Review of an antibody Fv design against OIG-4

The starting design was an antibody Fv of 233 residues with no reliably predicted way of sitting on its target, the immunoglobulin domain-containing protein OIG-4 of Caenorhabditis elegans. All structures and outcomes described here were computed, by modelling each complex and assessing its interface, and none was measured.

Target sequence: RGGRRGGKGKGKSNLQFAQVAEFSLVQTVLSDNRSAQIITGSHFSQTYRLGYKLLIICKARGDPRPTIKWYKEGAEIQPKASIHYYEKPIENDTIWSKLEVDPATMGDQGVYACVANNPHGVMAKNFKAEYTY

Starting design: VH: QVQLVQSGAEVKKPGASVKVSCKASGYSFKSYAINWMRQAPGQGLEWMGWITSNSRYKTYADKFQGRVTFTLDTSISTAYMELSRLRSDDTAVYYCAREEHLKDGFIITKWGQGTLVTVSS VL: DVVMTQSPLSLPVTLGQPASISCRSSQSLLFGIDQNELHWYLQKPGQSPQLLIYLASYRYWGVPDRFSGSGSGTDFTLKISRVEAEDVGVYYCMQPLYLYPTFGQGTKLEIK

Predicted structure:
């Protein structure tokens, strides 16, 4: 382990899956048809204007219905006043999730991920957010 | 045929509470969100919030946070909106409406008939 | 909040003539590649609102084909090719994309 302890003992739930997902755009897991699958979402490349809203959406299906968690640059996004989450269940197997940053600033640029998870599998999708003038 | 039938008109004094019911029929109540809107006399439409019939997630517009409560009784396919500490500017027609998922969008499609709530001393 | 601005607010029209209503949002309503989250409603006198057009350009079930919607991003238009007496009422655009869905101010269409 060489004295580098970046991820050891950090206590993040699903950190191992989040790290794998950080390096992939869309990952198909060969498992039974019950595994969490991200079926739609925002475009991979997201642009936003400074002071306006940054919006990223992710929809996942599975049996049981998956949970979705949001990450930025490999870390689970922490609550703050500019960050809002909204979820909608669809049918008995699908969850729609929205991450909204308002107002969005220069510091909100970077790689975001939604990670869908259920007992039968995990899938992640990345989104690159960049501001424009 | 999809129907949303709301409770009847109410007259209330300032400071009181009102609870409007919205009974859904003609479709599976599960997996469809109910939105609440209001319209003051001669004014436009204002979104108040939303509740899902499956997961009990709720969202209230900031203007109503702390004064409004949405609840469901899934055994009778009925949604409720309760607004407390009523003021004269809460006089409005209150609507419930069903949301559909169409072409990957969430669309408010069917509206109840509206419930007039009048707040006067 | 996302501000929805309609123009005109009052629209007197002669029967049989076309009508056009503009809606502009303060922020883009484009989701993904080509999905614009913008809906149009008609509230006829004494009635609750009814959906006309969803996702900028799709007519809802039962809506006559004289109604059409177009636009993308921040600028949207509802057109009626030939206005009929039953089209009288207030037209609202609405966005559900951003937290706290918002409506435009309304455009009152009247027969002159």
């Amino acid at each position: 382990r060489g004295g580098r302890r970046g991820g050891k003992g950090k206590g993040k739930s699903n950190l191992q899956f989040a790290q794998v997902a950080e390096f992939s755009l869309v990952q198909t897991v060969l498992s039974d048809n019950r595994s969490a699958q991200i079926i739609t979402g925002s475009h991979f490349s997201q642009t936003y204007r400074l002071g306006y809203k940054l919006l990223i959406i992710c929809k996942a299906r599975g049996d049981p219905r998956p949970t979705i968690k949001w990450y930025k640059e490999g870390a689970e996004i922490q609550p703050k006043a500019s960050i809002h989450y909204y979820e909608k269940p669809i049918e008995n197997d699908t969850i729609w999730s929205k991450l909204e940053v308002d107002p969005a600033t220069m510091g909100d640029q970077g790689v975001y991920a939604c990670v869908a998870n259920n007992p039968h599998g995990v899938m992640a999708k990345n989104f690159k957010a960049e501001y424009t003038y | 045929q999809v129907q949303l039938v709301q409770s009847g008109a109410e007259v209330k004094k300032p400071g009181a509470s009102v609870k409007v019911s919205c009974k859904a029929s003609g479709y599976s109540f599960k997996s469809y969100a109910i939105n609440w809107m209001r319209q003051a006399p001669g004014q436009g439409l204002e979104w108040m919030g939303w509740i899902t019939s499956n997961s009990r997630y709720k969202t209230y517009a900031d203007k109503f946070q702390g004064r409004v409560t949405f609840t469901l009784d899934t055994s009778i396919s009925t949604a409720y909106m309760e607004l407390s500490r009523l003021r004269s500017d809460d006089t409005a027609v209150y609507y419930c409406a069903r949301e559909e998922h169409l072409k990957d969008g969430f669309i408010i499609t069917k509206w109840g008939q509206g419930t007039l709530v009048t707040v006067s001393s | 909040d996302v501000v929805m601005t309609q123009s005109p607010l009052s629209l007197p029209v002669t029967l049989g003539q076309p009508a056009s209503i503009s809606c502009r949002s303060s922020q883009s309503l484009l989701f993904g590649i080509d999905q614009n989250e913008l809906h149009w409603y008609l509230q006829k006198p004494g009635q609750s609102p009814q959906l006309l057009i969803y996702l900028a350009s799709y007519r809802y079930w039962g809506v006559p084909d004289r109604f059409s919607g177009s636009g993308s991003g921040t600028d949207f238009t509802l057109k009626i090719s030939r206005v009929e007496a039953e089209d009288v009422g207030v037209y609202y655009c609405m966005q559900p994309l951003y937290l706290y869905p918002t409506f435009g101010q309304g455009t009152k269409l009247e027969i002159k």

HC and LC mark the binder's heavy and light chains, each numbered sequentially rather than by an antibody convention. Every variant was built on, and compared with, the best design up to that point, called the template.

Variant 1. Tryptophan went in place of LC Gln27 in CDR-L1, and leucine in place of LC Tyr98 in CDR-L3. Neither original residue had a known partner on the target. The pair was predicted to weaken binding and was dropped. The pose remained uncertain, and the loss could not be assigned to either swap alone.

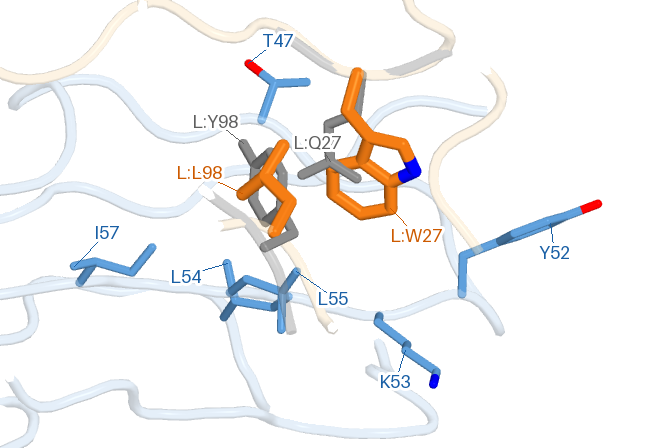
Tryptophan in place of LC Gln27 and leucine in place of LC Tyr98, with the old binder laid onto the new pose, old side chains gray, new ones orange, and target residues including Tyr52, Lys53 and Leu55 blue. Dashes in these pictures mark polar contacts in a single prediction; the description keeps to bonds found in a majority of the models.

Variant 2. Proline went in place of HC Phe106, a CDR-H3 residue whose contacts were unresolved. Predicted affinity was lower, and the template stood. Proline removes an aromatic ring and constrains the backbone, but without a dependable pose neither effect could be tied to the result.

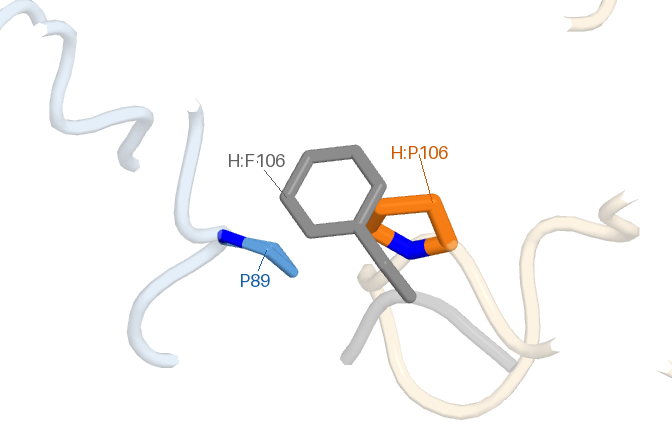
Proline in place of HC Phe106 near target Pro89, with the old binder laid onto the new pose.

Variant 3. Also in CDR-H3, phenylalanine went in place of HC His101, which had no assignable contacts. The swap was predicted to weaken binding and was set aside. The more hydrophobic ring did not settle the Fv, leaving the cause unknown.

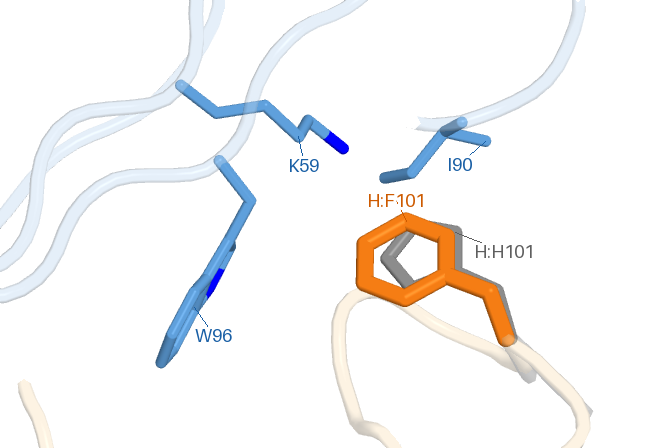
Phenylalanine in place of HC His101, with target Lys59, Ile90 and Trp96.

Variant 4. Arginine went in place of LC Leu99 in CDR-L3, where the leucine's partners were unknown. Predicted affinity was about the same, so the template was retained. A long, positively charged side chain left the placement uncertain.

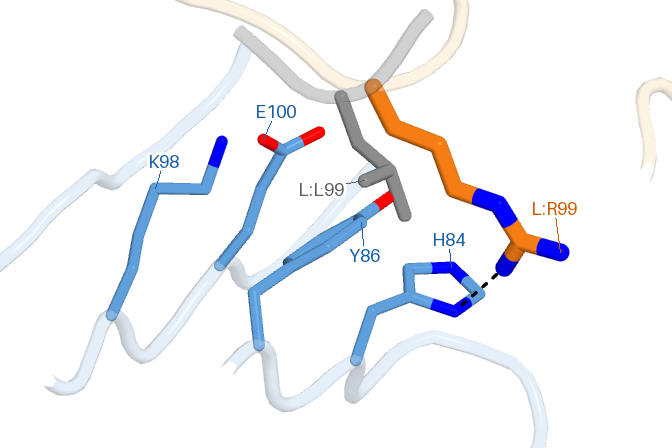
Arginine in place of LC Leu99, with target Tyr86, Lys98 and Glu100.

Variant 5. Leucine went in place of HC Trp50 in CDR-H2, another residue without defined contacts. Predicted affinity fell, and tryptophan stayed. Losing the broad ring may have cost packing surface, though no reliable pose supported that inference.

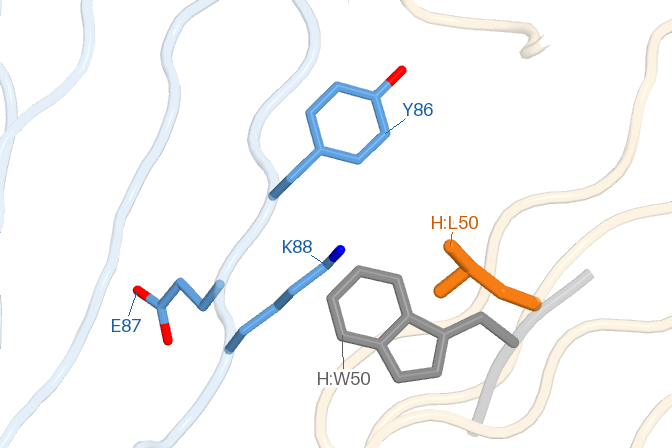
Leucine in place of HC Trp50, with target Tyr86, Glu87 and Lys88.

Variant 6. Asparagine went in place of HC Tyr57, whose ring in CDR-H2 could not be located against the target. This was predicted to weaken binding and was not kept. The pose was still unresolved, although a small amide would plausibly cover less surface than tyrosine.

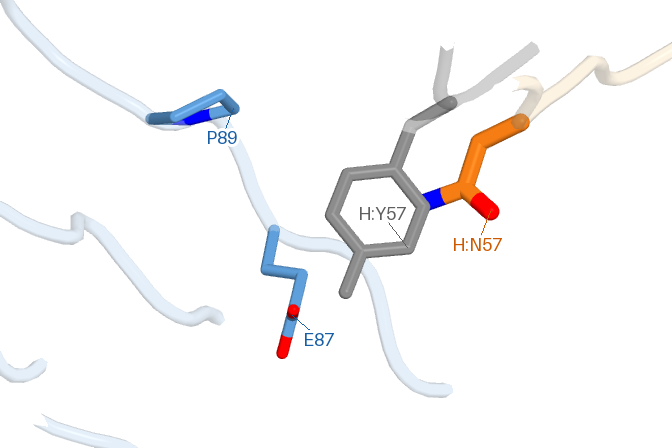
Asparagine in place of HC Tyr57, with target Glu87 and Pro89.

Variant 7. Proline went in place of LC Ile33, a CDR-L1 residue with no established partner. Predicted affinity was essentially unchanged, and the template stood. Restricting the backbone here did not produce a definite pose.

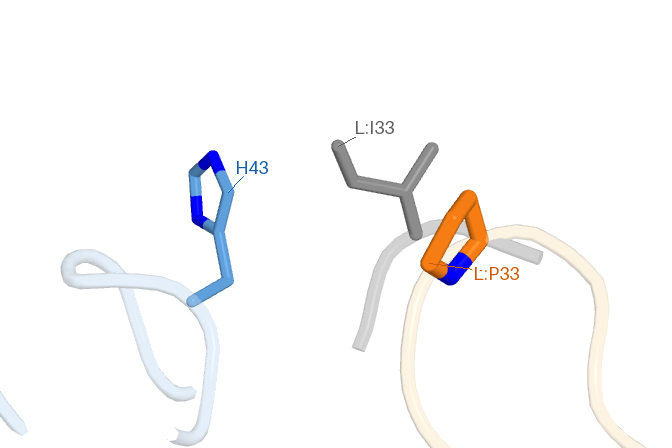
Proline in place of LC Ile33, with target His43.

Variant 8. Tyrosine went in place of LC Gln27, together with tryptophan in place of LC Leu99. What the old residues touched was unknown. Predicted affinity was lower, and both swaps were discarded. The added aromatic bulk did not anchor the Fv, and the two effects could not be separated.

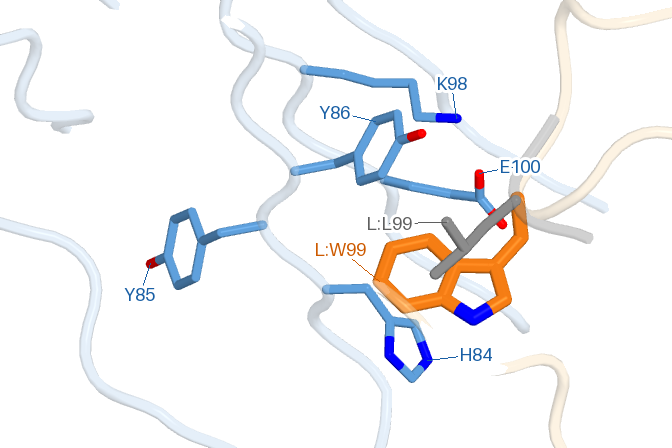
Tryptophan in place of LC Leu99, with target His84, Tyr86, Lys98 and Glu100.

Variant 9. Lysine went in place of LC Tyr98, whose contacts were likewise undetermined. The swap was predicted to weaken binding, so tyrosine remained. With no trustworthy pose, either the lost ring or the added charge could have been responsible.

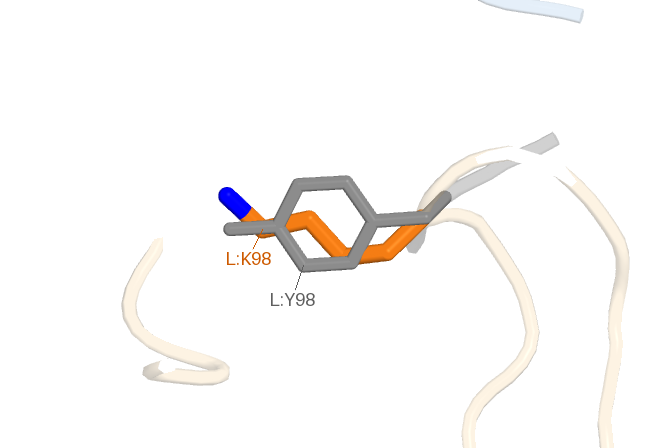
Lysine in place of LC Tyr98, with the old binder laid onto the new pose and no target residue near enough to draw.

Variant 10. Aspartate went in place of LC Ile33, and serine in place of LC Leu99, replacing two hydrophobic residues that had no defined contacts. Predicted affinity was higher, and this variant became the template. The Fv now took a definite pose, in which LC Ser99 hydrogen-bonded to target Glu100 through both backbone and side chain, while LC Asp33 only grazed target His43. A small hydroxyl group probably suited the charged surroundings of target Glu100 better than leucine, but neither swap was tested alone.

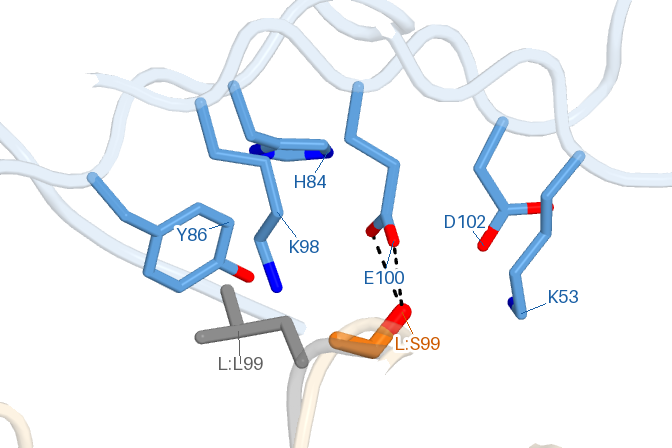
Serine in place of LC Leu99, with target Lys53, Tyr86, Lys98 and Glu100.

Variant 11. Proline went in place of LC Tyr100, a CDR-L3 residue in marginal contact with target Tyr86. The swap was predicted to strengthen binding greatly and was carried into the template. The proline made no lasting contact itself, but the pose shifted. Neighbouring LC Ser99 gave up its side-chain hydrogen bond to target Glu100 and formed one to target Lys98. It also packed against target Tyr86 and bonded through its backbone to target Lys53. The benefit was probably indirect: removing a bulky, little-used ring and stiffening the loop may have let the serine seat more closely.

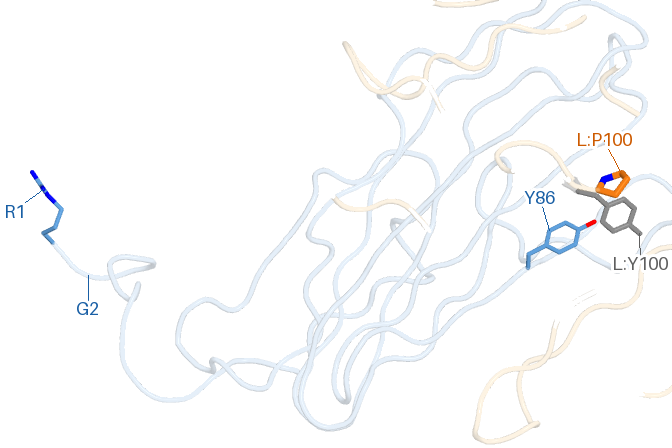
Proline in place of LC Tyr100, with target Arg1, Gly2 and Tyr86.

Variant 12. Valine went in place of LC Gln27, which lay against target Tyr52 and hydrogen-bonded to the backbone of target Lys53. Predicted affinity was far lower, and glutamine was kept. Valine held no steady contact, and a hydrogen bond that LC Asp33 made to target His43 in the template also disappeared. New packing of HC Trp50 on target Tyr86 and HC Thr52 on target Lys88 did not compensate. Valine likely lacked both the reach and the polar tip needed to engage the target's backbone.

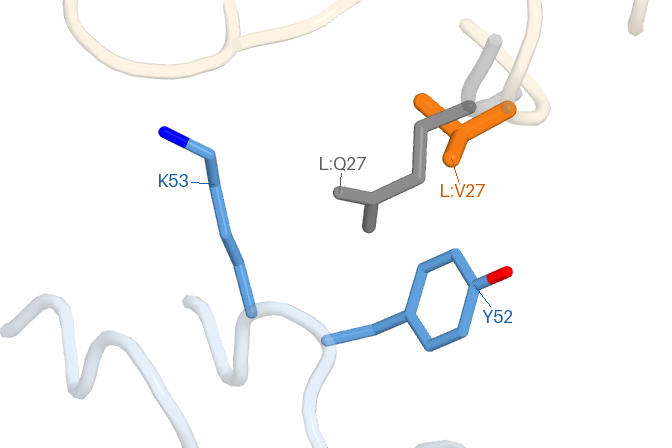
Valine in place of LC Gln27, with target Tyr52 and Lys53.

Variant 13. Asparagine went in place of LC Tyr98, which now rested on target Lys53 and Leu55. This was predicted to weaken binding sharply and was rejected. The Fv no longer had a reliable pose. A ring can lie across leucine and the hydrocarbon stem of lysine, and a short polar amide probably could not supply that support.

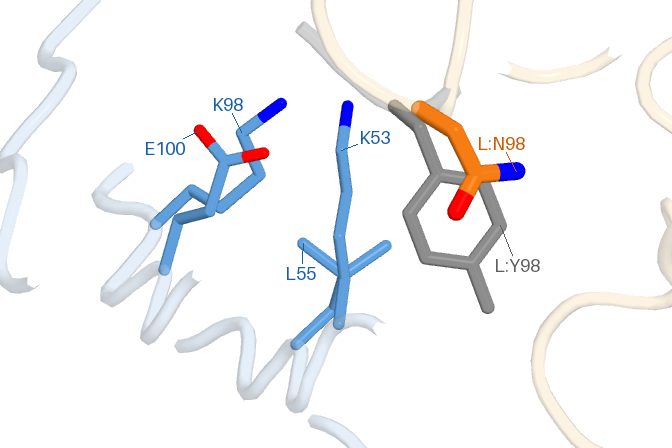
Asparagine in place of LC Tyr98, with target Lys53 and Leu55.

Variant 14. Tyrosine went in place of LC Phe31 in CDR-L1, which packed against target Ser42 and Ile57. Predicted affinity hardly moved, and the template stood. The new ring touched target Gly41 and Ile57, while target His43 lost its hydrogen bond with LC Asp33 and gained one with the backbone of LC Gly32. Either ring appeared able to cover target Ile57, with the other changes roughly cancelling.

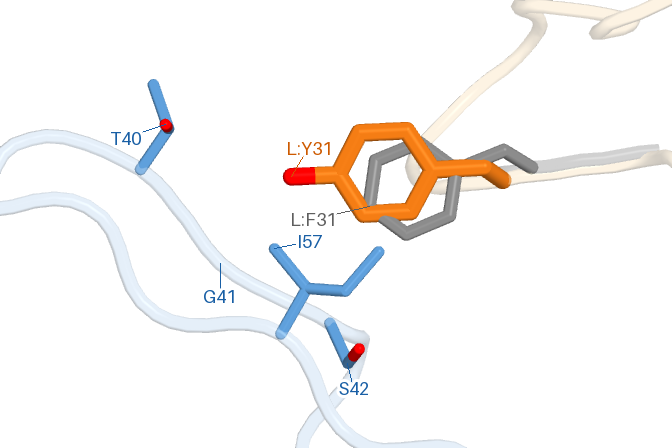
Tyrosine in place of LC Phe31, with target Gly41, Ser42 and Ile57.

Variant 15. Leucine went in place of HC Thr52 in CDR-H2, and phenylalanine in place of LC Tyr98. The threonine had touched target Pro89, and the tyrosine target Lys53 and Leu55. Predicted affinity was lower, and neither swap was retained. Both new residues kept those partners, but contacts changed elsewhere. HC Tyr57 left target Ile95, LC Gln27 left target Tyr52, and LC Asp33 lost its bond to target His43. In exchange, the LC Ser26 backbone bonded to target Arg49, and LC Phe31 reached target Gly41. The losses may have outweighed the gains, though which swap caused them was unclear.

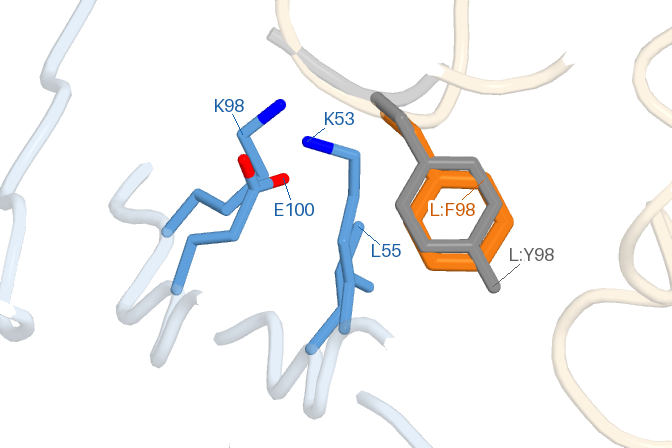
Phenylalanine in place of LC Tyr98, with target Lys53 and Leu55.

Variant 16. Glutamine went in place of LC Tyr98, the ring covering target Lys53 and Leu55. Predicted affinity dropped steeply, and the template was unchanged. As with asparagine, the pose became uncertain. A longer amide was no remedy, suggesting that the position depended on a broad packing surface more than on reach.

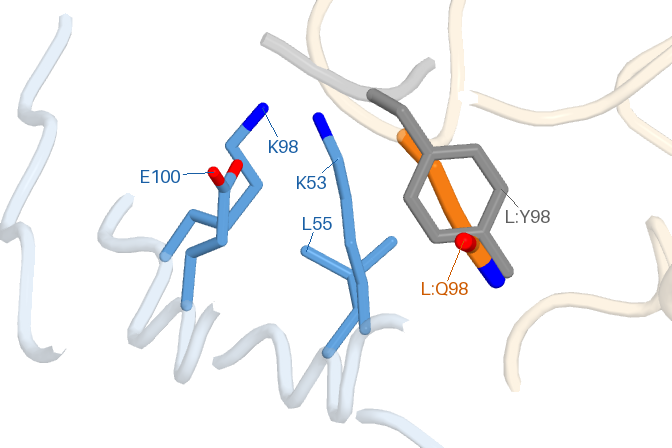
Glutamine in place of LC Tyr98, with target Lys53, Leu55, Lys98 and Glu100.

Variant 17. Tyrosine went in place of HC Trp50, which lay against target Lys88. Predicted affinity was comparable, so tryptophan stayed. Tyrosine preserved that packing and hydrogen-bonded to the backbone of target Glu87, while the LC Gly32 backbone gained a bond to target His43. An aromatic face against the lysine seemed to be what mattered. The added bonds may have done little more than replace bonds to water.

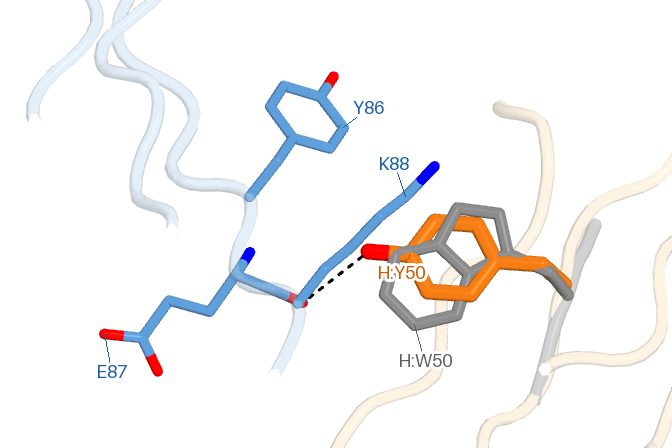
Tyrosine in place of HC Trp50, with target Tyr86, Glu87 and Lys88.

Variant 18. Threonine went in place of LC Ser99, which touched target Tyr86, hydrogen-bonded to target Lys98, and bonded through its backbone to target Lys53 and Glu100. The swap was predicted to strengthen binding and entered the template. Threonine kept all these interactions, and LC Phe31 gained packing against target Gly41. Such similar contacts did not fully explain the gain. The extra methyl group may have filled space or steadied the hydroxyl in its bonding orientation.

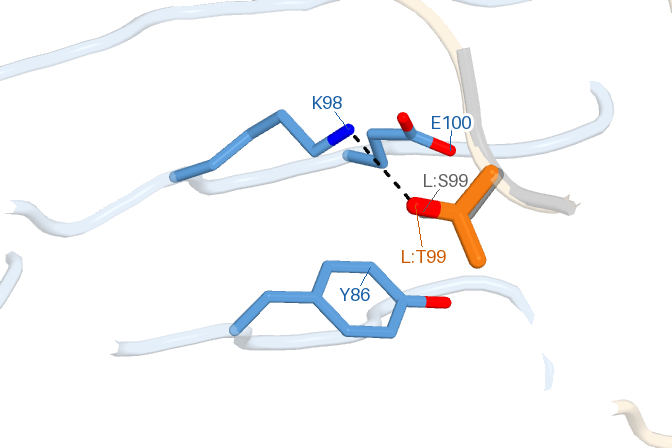
Threonine in place of LC Ser99, with target Tyr86, Lys98 and Glu100.

Variant 19. Aspartate went in place of HC Phe106, which sat against target Lys88, Ile90 and Trp96. Predicted affinity was far lower, and phenylalanine was retained. Aspartate only brushed target Lys59, Lys88 and Ile90. The salt bridge from HC Asp104 to target Lys59 was lost, as was the packing of HC His101 on target Ile90 and HC Tyr57 on target Ile95. HC Lys30 gained packing and a salt bridge with target Glu91, and HC Ala33 met target Lys88, without making up the difference. Despite the nearby lysines, this patch apparently called for a large hydrophobic group more than a negative charge.

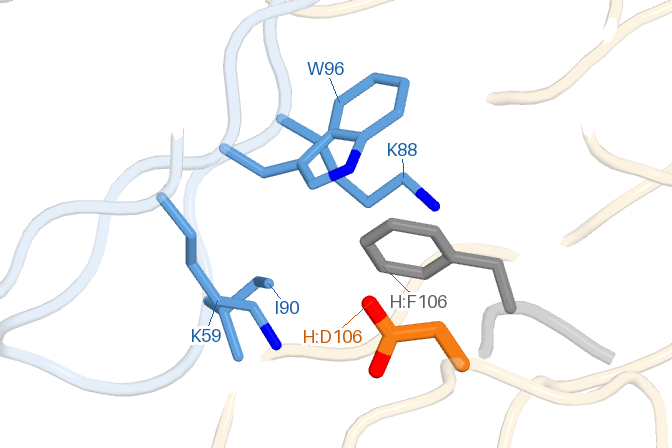
Aspartate in place of HC Phe106, with target Lys59, Lys88, Ile90 and Trp96.

The best design overall was variant 18, carrying aspartate in place of LC Ile33, threonine in place of LC Leu99 and proline in place of LC Tyr100, with the heavy chain unchanged. Its interface was modelled with confidence, and its predicted affinity was far higher than that of the starting design.

Final design: VH: QVQLVQSGAEVKKPGASVKVSCKASGYSFKSYAINWMRQAPGQGLEWMGWITSNSRYKTYADKFQGRVTFTLDTSISTAYMELSRLRSDDTAVYYCAREEHLKDGFIITKWGQGTLVTVSS VL: DVVMTQSPLSLPVTLGQPASISCRSSQSLLFGDDQNELHWYLQKPGQSPQLLIYLASYRYWGVPDRFSGSGSGTDFTLKISRVEAEDVGVYYCMQPLYTPPTFGQGTKLEIK

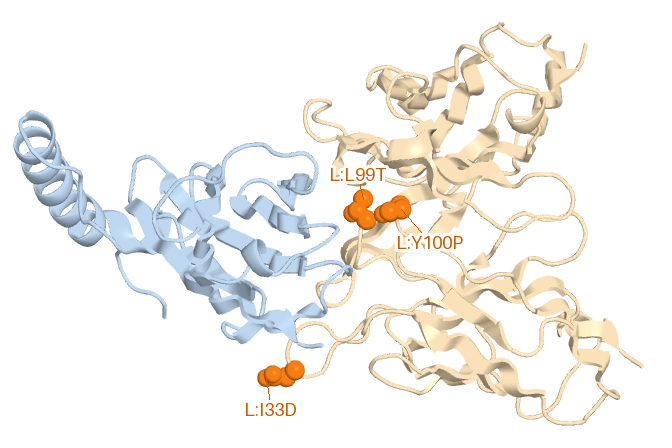
The whole final complex, with the target pale blue, the binder pale orange and the side chains that differ from the start as orange spheres.

Against this target, the predictions favoured a compact CDR-L3 with a small hydroxyl side chain at LC 99, threonine ahead of serine, engaging target Lys53, Tyr86, Lys98 and Glu100. They preferred proline at LC 100, apparently for loop shape, and tyrosine at LC 98 over target Lys53 and Leu55. In CDR-L1 they favoured glutamine at LC 27 to reach the backbone of target Lys53, and either phenylalanine or tyrosine at LC 31 against target Ile57. The separate value of LC Asp33 was never established.

On the heavy chain, the predictions favoured aromatic packing along the target strands: phenylalanine at HC 106 against target Lys88, Ile90 and Trp96, tryptophan or tyrosine at HC 50 against target Lys88, and tyrosine at HC 57 over target Glu87, Pro89 and Ile95. Histidine was preferred to phenylalanine at HC 101. Salt bridges from HC Glu99 to target Lys88 and HC Asp104 to target Lys59 accompanied this packing, though neither position was varied. The swaps to avoid, by these predictions, were those that traded the packing rings for smaller, polar or charged side chains, or put a short hydrophobic residue in place of LC Gln27.